Designing a minibinder against a DUF952 domain-containing protein

The target was a DUF952 domain-containing protein from the Terrabacteria group.

Target sequence: MAEITYHGVPKPYWDALSAAEPYVPPGFEREGFIHCTDGREAISIVLTQHYKEDAGDWLVLSIDKDRIAAPVKYEDPAGIFPHVYGPLNRDAIVGVSPIGRAPDGTFLLPGQSAPTA

Starting binder sequence: NNDRKLFKLLFKSDVGLTVLATVYQRKDGSIFVKLKAKPDDETKIYTVVADKELITFDGMTQYMVSVKVKNFRIYVLFFHKIGALLIKVKKLN

In silico complex, binder last:
Amino acid sequence: MAEITYHGVPKPYWDALSAAEPYVPPGFEREGFIHCTDGREAISIVLTQHYKEDAGDWLVLSIDKDRIAAPVKYEDPAGIFPHVYGPLNRDAIVGVSPIGRAPDGTFLLPGQSAPTA
Amino acid sequence: NNDRKLFKLLFKSDVGLTVLATVYQRKDGSIFVKLKAKPDDETKIYTVVADKELITFDGMTQYMVSVKVKNFRIYVLFFHKIGALLIKVKKLN
């Protein structure tokens, strides 16, 4: 099975990008690496922690770690939050899923639909 | 006991350990975590109590506990701002 890591991105930003170019997130020129998160529950927690107050639509990229061309480094103590030091080659992205919100702004699991009334 | 239970999470790892983490708050506001860990190949449950440390990483500030049980390392991250727990289990060589 592929070892997957996740990355959240605002939908309008993603939709404006060319699929012919490697992916770089907002703020990449400033930071020099891409923030990724191992685990479906973990990416929802990270997005909620940072962006709970952001009302916009978001997508989650599913990334095959074995396909990432740029250097990947785990700099956190638990080994959950890898940093990708370079633009992300598109063939490493194996899925793109919307991520829903609870009424209070909490991010749901990637690909999970909001409960219907 | 006057300790207040803040959060509980049962996590079945992919490396053969199931962990129940319970986050408690003492009257002075300090946080500790009680872990019950069960290896898949045993019936014994291992109980560990650990105090947290405050960790900031990638612009996130959370409490973390790191403990060893047999050949497993267990990390518990408590994101107190949003009331969420994250558990990571690594199998040691």

Every structure and every change in binding described here was computed, not measured.

Once K88F was introduced in the first step, the predicted interaction between binder and target weakened greatly. Binder K88, on strand 8, had rested against target loop residue I80. The phenylalanine kept that contact and reached target A78, but the packing around it shifted: binder L77 left target I80, and binder I55 replaced Y75 against target P77. A rigid ring may have fitted this loop less well than a flexible, charged lysine. The starting design remained the running best.

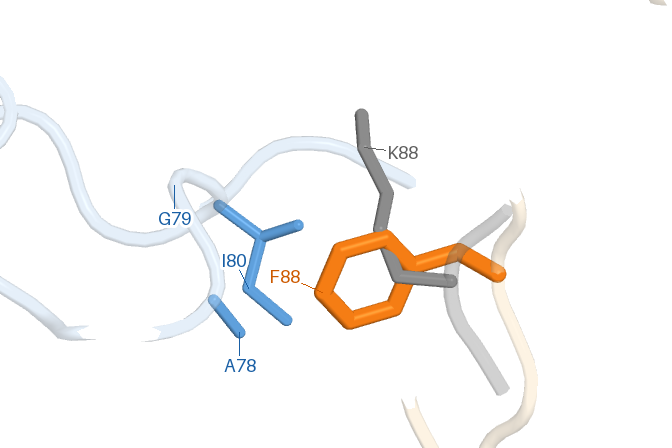
K88F is shown with target A78, G79 and I80, with the old side chain in gray, the new one in orange and target residues in blue. The close-ups each come from a single predicted structure, whose polar contacts are dashed; the discussion ignores those that don't recur across predictions.

The K8R variant was expected to bind on par with the running best. Neither side chain at this position on binder strand 1 made lasting contact with the target, and the exchange preserved the positive charge. The mutation was not kept.

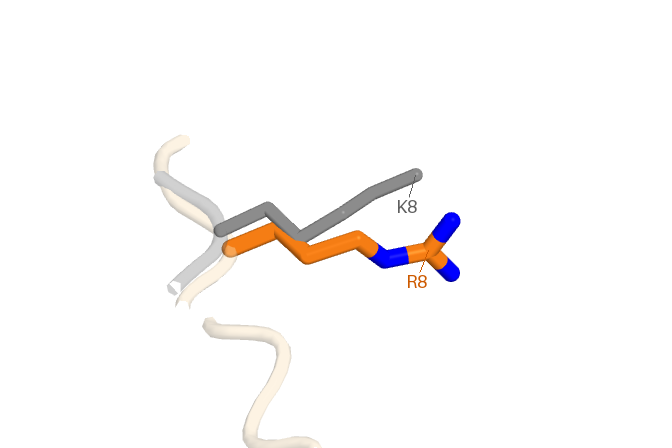
K8R is shown, with no target residue near enough to draw.

When the binder underwent F79A, its complex with the target was predicted to form far less readily. Binder F79, on strand 7, had lain against I45 in a target helix. With alanine there, the binder could not be placed reliably on the target, so the new contacts were unknown. Cutting the ring back to a methyl group probably removed needed hydrophobic bulk, and F79 stayed.

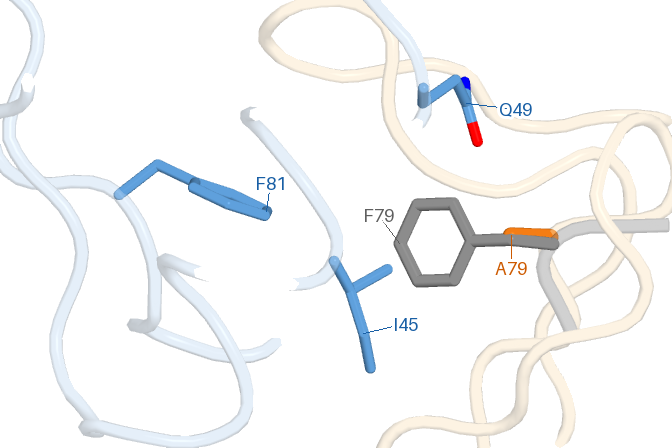
F79A is shown with target I45, Q49 and F81.

The binder was next modified through Q62Y, and its computed affinity rose. The glutamine on strand 6 had made no persistent contact, whereas the tyrosine reached target F81. Elsewhere, the backbone of binder T61 gained a hydrogen bond to target Q49, binder K88 gained one to the backbone of target G79, and binder I55 took over from Y75 against target P77. An aromatic ring plausibly suited this nonpolar patch better than an amide and helped its neighbours settle. This variant became the running best.

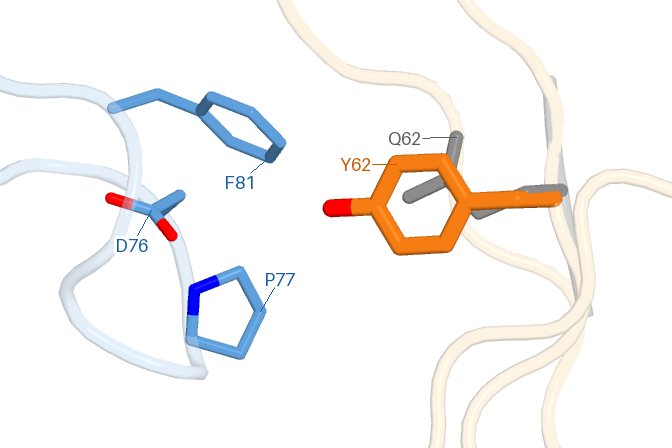
Q62Y is shown with target D76, P77 and F81.

E53K left the binder's modelled hold on the target about as it was. The mutation reversed a charge on strand 5, but neither glutamate nor lysine engaged the target steadily, which probably explains why the reversal mattered so little. It was not carried forward.

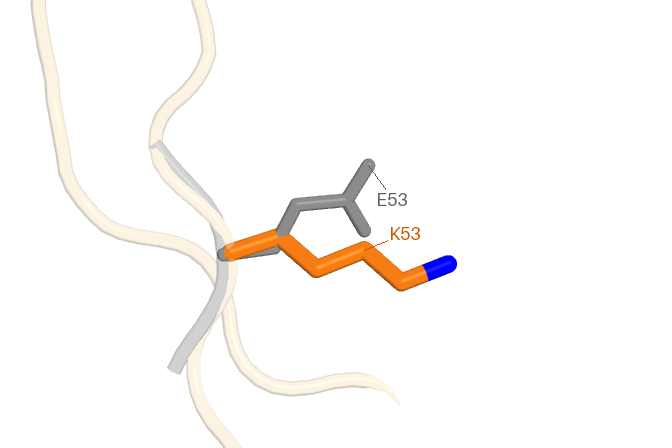
E53K is shown, with no target residue within drawing range.

Once S66A was introduced, the predicted interaction persisted essentially unaltered. Binder position 66 shared strand 6 with Y62, yet it had no stable contact with the target as serine or as alanine. The hydroxyl seemed dispensable, but removing it brought no gain, and S66 was retained.

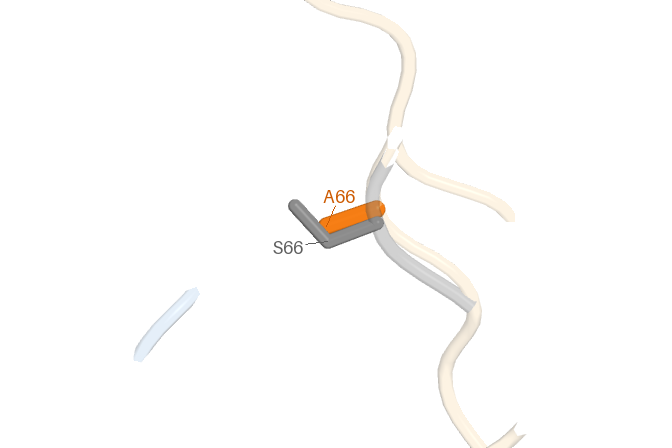
S66A is shown, with no target residue close enough to appear.

The L77K variant was expected to bind much more weakly than the running best. Binder L77, on strand 7, had nestled against target I80 and F81. The lysine still touched I80 and formed a salt bridge with target D76, but both it and binder Y62 lost target F81. Among other shifts, binder K88 lost its hydrogen bond to the backbone of target G79, while binder K90 gained one to that of target A78. The new polar contacts apparently could not repay the cost of putting a charge into a hydrophobic cluster. The leucine stayed.

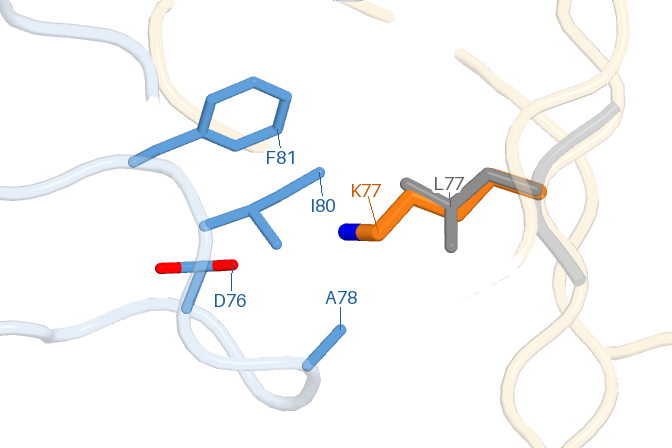
L77K is shown with target D76, A78, I80 and F81.

When the binder underwent I55M, the complex was predicted to form about as readily as before. Both side chains, on strand 5, leaned on target P77. Binder Y75 also regained its contact with that proline and hydrogen bonded to its backbone, although these additions brought no evident benefit. One nonpolar side chain seemed to stand in for the other, and I55 was kept.

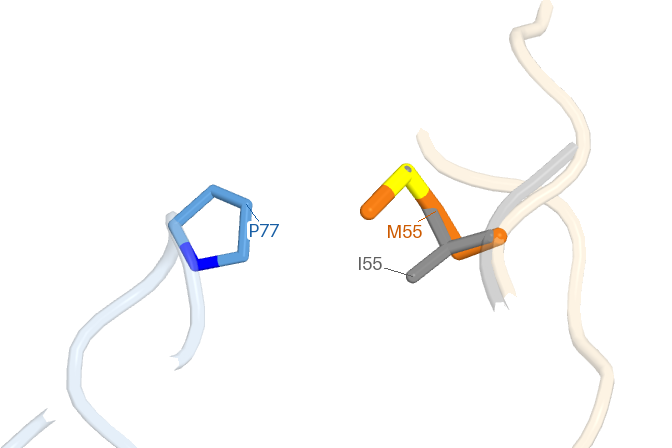
I55M is shown with target P77.

The binder was again modified through F79A, now with Y62 present, and its computed affinity fell steeply. The alanine touched target Q49 but gave up the ring's contact with target I45. The losses spread: binder M60 came off target F81, binder D58 no longer packed against target H83, and the backbone of binder T61 lost its hydrogen bond to target Q49. This suggested that bulk at binder position 79 helped seat the wider interface. The mutation was discarded.

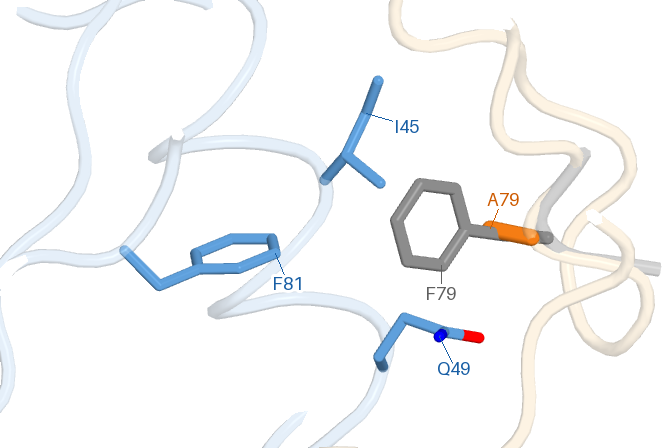
F79A is shown alongside target I45, Q49 and F81.

H80P left the predicted hold on the target much the same. This binder loop position made no regular contact as histidine or as proline. Its neighbour, binder K81, now touched target Q49 and hydrogen bonded to its backbone, while binder T61 lost its bond to the same residue. The loop seemed to tolerate the stiffer proline, but the running best did not change.

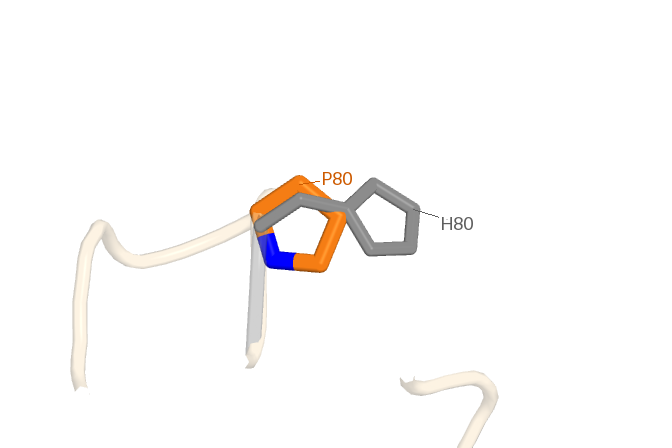
H80P is shown, with no target residue near enough to draw.

Once F79M was introduced, the modelled interaction remained about as strong. Methionine lay against target I45 as the phenylalanine had, although the hydrogen bonds from binder T61 to target Q49 and from binder K88 to target G79 disappeared. Set beside the alanine results, this implied that a sizeable hydrophobic side chain could serve here without being aromatic. With nothing gained, F79 stayed.

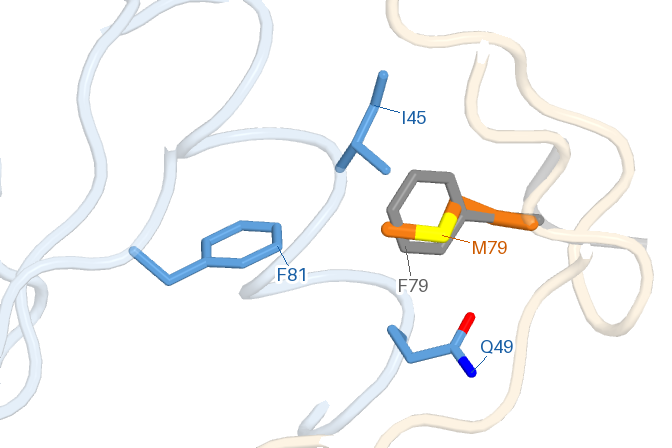
F79M is shown with target I45, Q49 and F81.

The D58V variant was expected to bind more weakly than the running best. From a binder loop, D58 had touched and hydrogen bonded to target H35 and H83, and its backbone had bonded to target H50. Valine kept only the packing against H35. A carboxylate can accept hydrogen bonds from histidines, whereas valine's side chain cannot, so the loss of this polar network was the likely cause. The aspartate was retained.

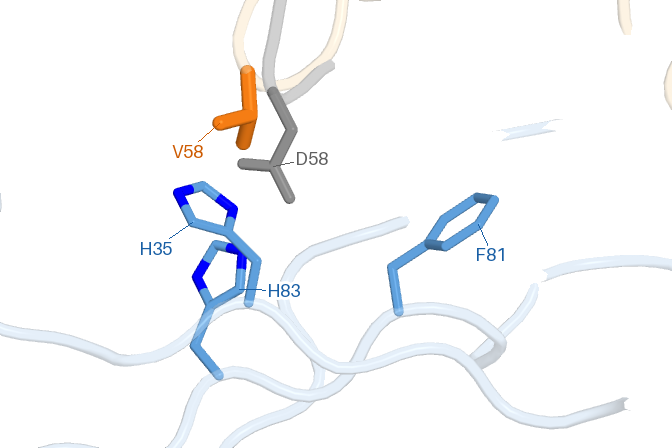
D58V is shown with target H35, F81 and H83.

When the binder underwent F57K, the complex was predicted to form less readily. Binder F57, on strand 5, had sat among target E75, D76, F81 and H83. The lysine instead touched target F33 and H83, formed a salt bridge with target E75 and hydrogen bonded to target Y85. Next door, binder D58 lost its hydrogen bond to target H35 and rearranged against target H50. As with L77K, a new salt bridge seemed a poor trade for packing against target F81, and the mutation was dropped.

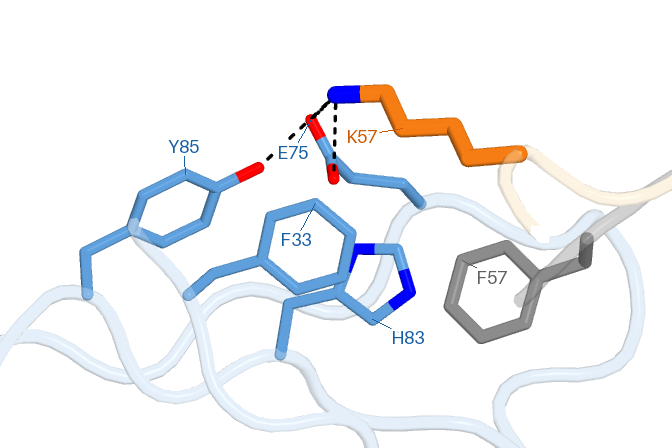
F57K is shown with target F33, E75, H83 and Y85, with the old binder superimposed on the new pose.

The binder was then modified through Y62F, and its computed affinity held steady. The phenylalanine only grazed target F81, and binder I55 slipped off target P77. The earlier gain at binder position 62 therefore seemed to owe more to the ring than to the hydroxyl, although close packing against F81 could not be the whole explanation. The running best kept Y62.

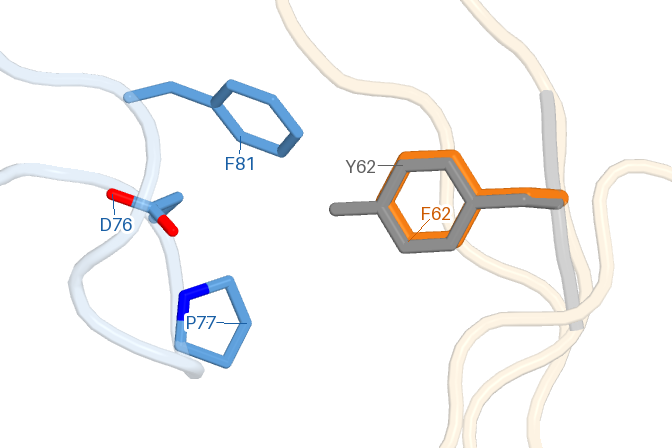
Y62F is shown with target D76, P77 and F81.

F79Y left the binder's predicted hold far looser. The tyrosine still met target I45, and binder T61 lost its backbone hydrogen bond to target Q49, but F79M had shed that bond without harm. The contacts thus did not explain the drop. One possibility is that the added hydroxyl was shielded from water without finding a partner. The mutation was rejected.

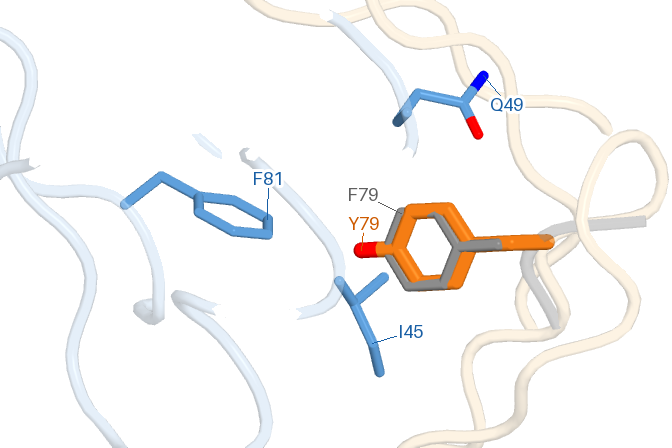
F79Y is shown with target I45, Q49 and F81.

Once F79W was introduced, the predicted interaction stayed level with that of the running best. The larger ring spanned target I45, Q49 and F81, while binder I82 lost target I45 and binder T61 lost its bond to target Q49. These gains and losses may have cancelled. Since tryptophan was accommodated, size alone was unlikely to have been the trouble with tyrosine. F79 again remained.

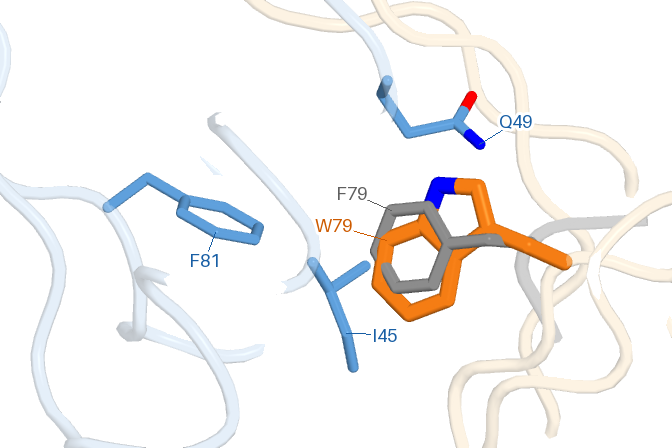
F79W is shown with target I45, Q49 and F81.

The I82M variant was expected to bind about as well as the running best. Binder I82, in a loop, had rested on target helix residues I45 and T48. Methionine kept these and extended to target Q49, which binder F79 now touched as well, while binder T61 lost its bond there. Either nonpolar side chain appeared to cover this stretch of helix adequately, and I82 was kept.

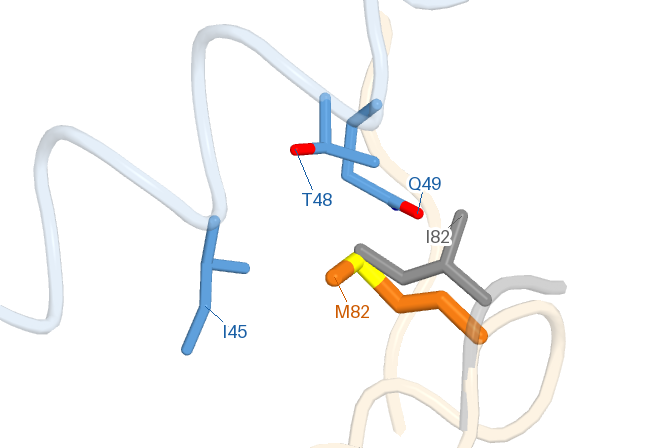
I82M is shown with target I45, T48 and Q49.

When the binder underwent K52L, the complex was predicted to form more readily. Neither lysine nor leucine at this loop position made sustained contact with the target, and the only change at the interface was that binder I55 left target P77. The contacts did not account for the gain, though leucine might have influenced the shape of the binder's own loop. This variant became the running best.

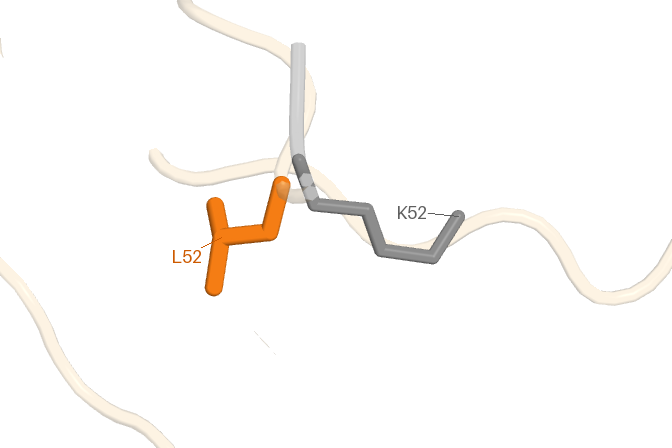
K52L is shown, with no target residue close enough to appear.

The best design overall carried Q62Y and K52L. It was predicted to bind far better than the starting design, and its interface was modelled with confidence.

Final binder sequence: NNDRKLFKLLFKSDVGLTVLATVYQRKDGSIFVKLKAKPDDETKIYTVVADLELITFDGMTYYMVSVKVKNFRIYVLFFHKIGALLIKVKKLN

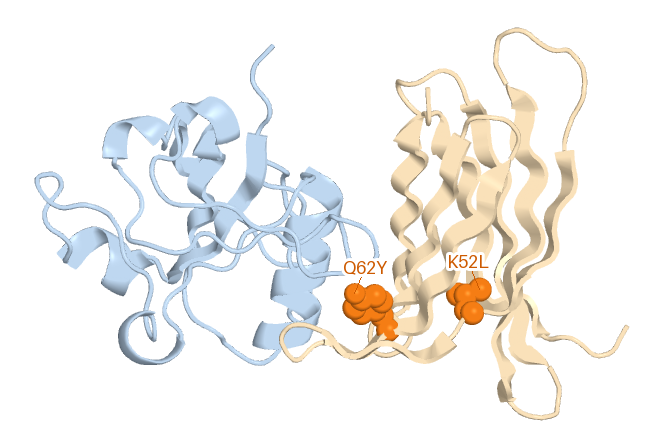
The whole final complex is shown with the target in pale blue, the binder in pale orange and the side chains that differ from the start as orange spheres.

Taken together, the predictions favored a binder that laid a largely hydrophobic face across two parts of the target. Against the target's helical surface around I45 and Q49, the binder presented M60, F79, I82, A84 and L86. Binder position 79 called for a large hydrophobic side chain: phenylalanine, methionine and tryptophan served about equally, whereas alanine and tyrosine were very costly. Binder position 82 accepted isoleucine or methionine.

Against the target loop from E75 to F81, the predictions favored phenylalanine at binder position 57, leucine at 77 and an aromatic ring at 62, all gathered around target F81. At binder position 88 they strongly preferred lysine to phenylalanine, and in the final design that lysine hydrogen bonded to the backbone of target A78 and G79. Binder D58 supplied a polar anchor to target H35 and H83. Away from the contacts, leucine was favored at binder position 52 for reasons that remained unclear.

The predictions argued against replacing the binder's hydrophobic residues at 57 or 77 with lysine, even for a salt bridge, and equally against trading its hydrogen-bonding side chains at 58 or 88 for the nonpolar ones tried.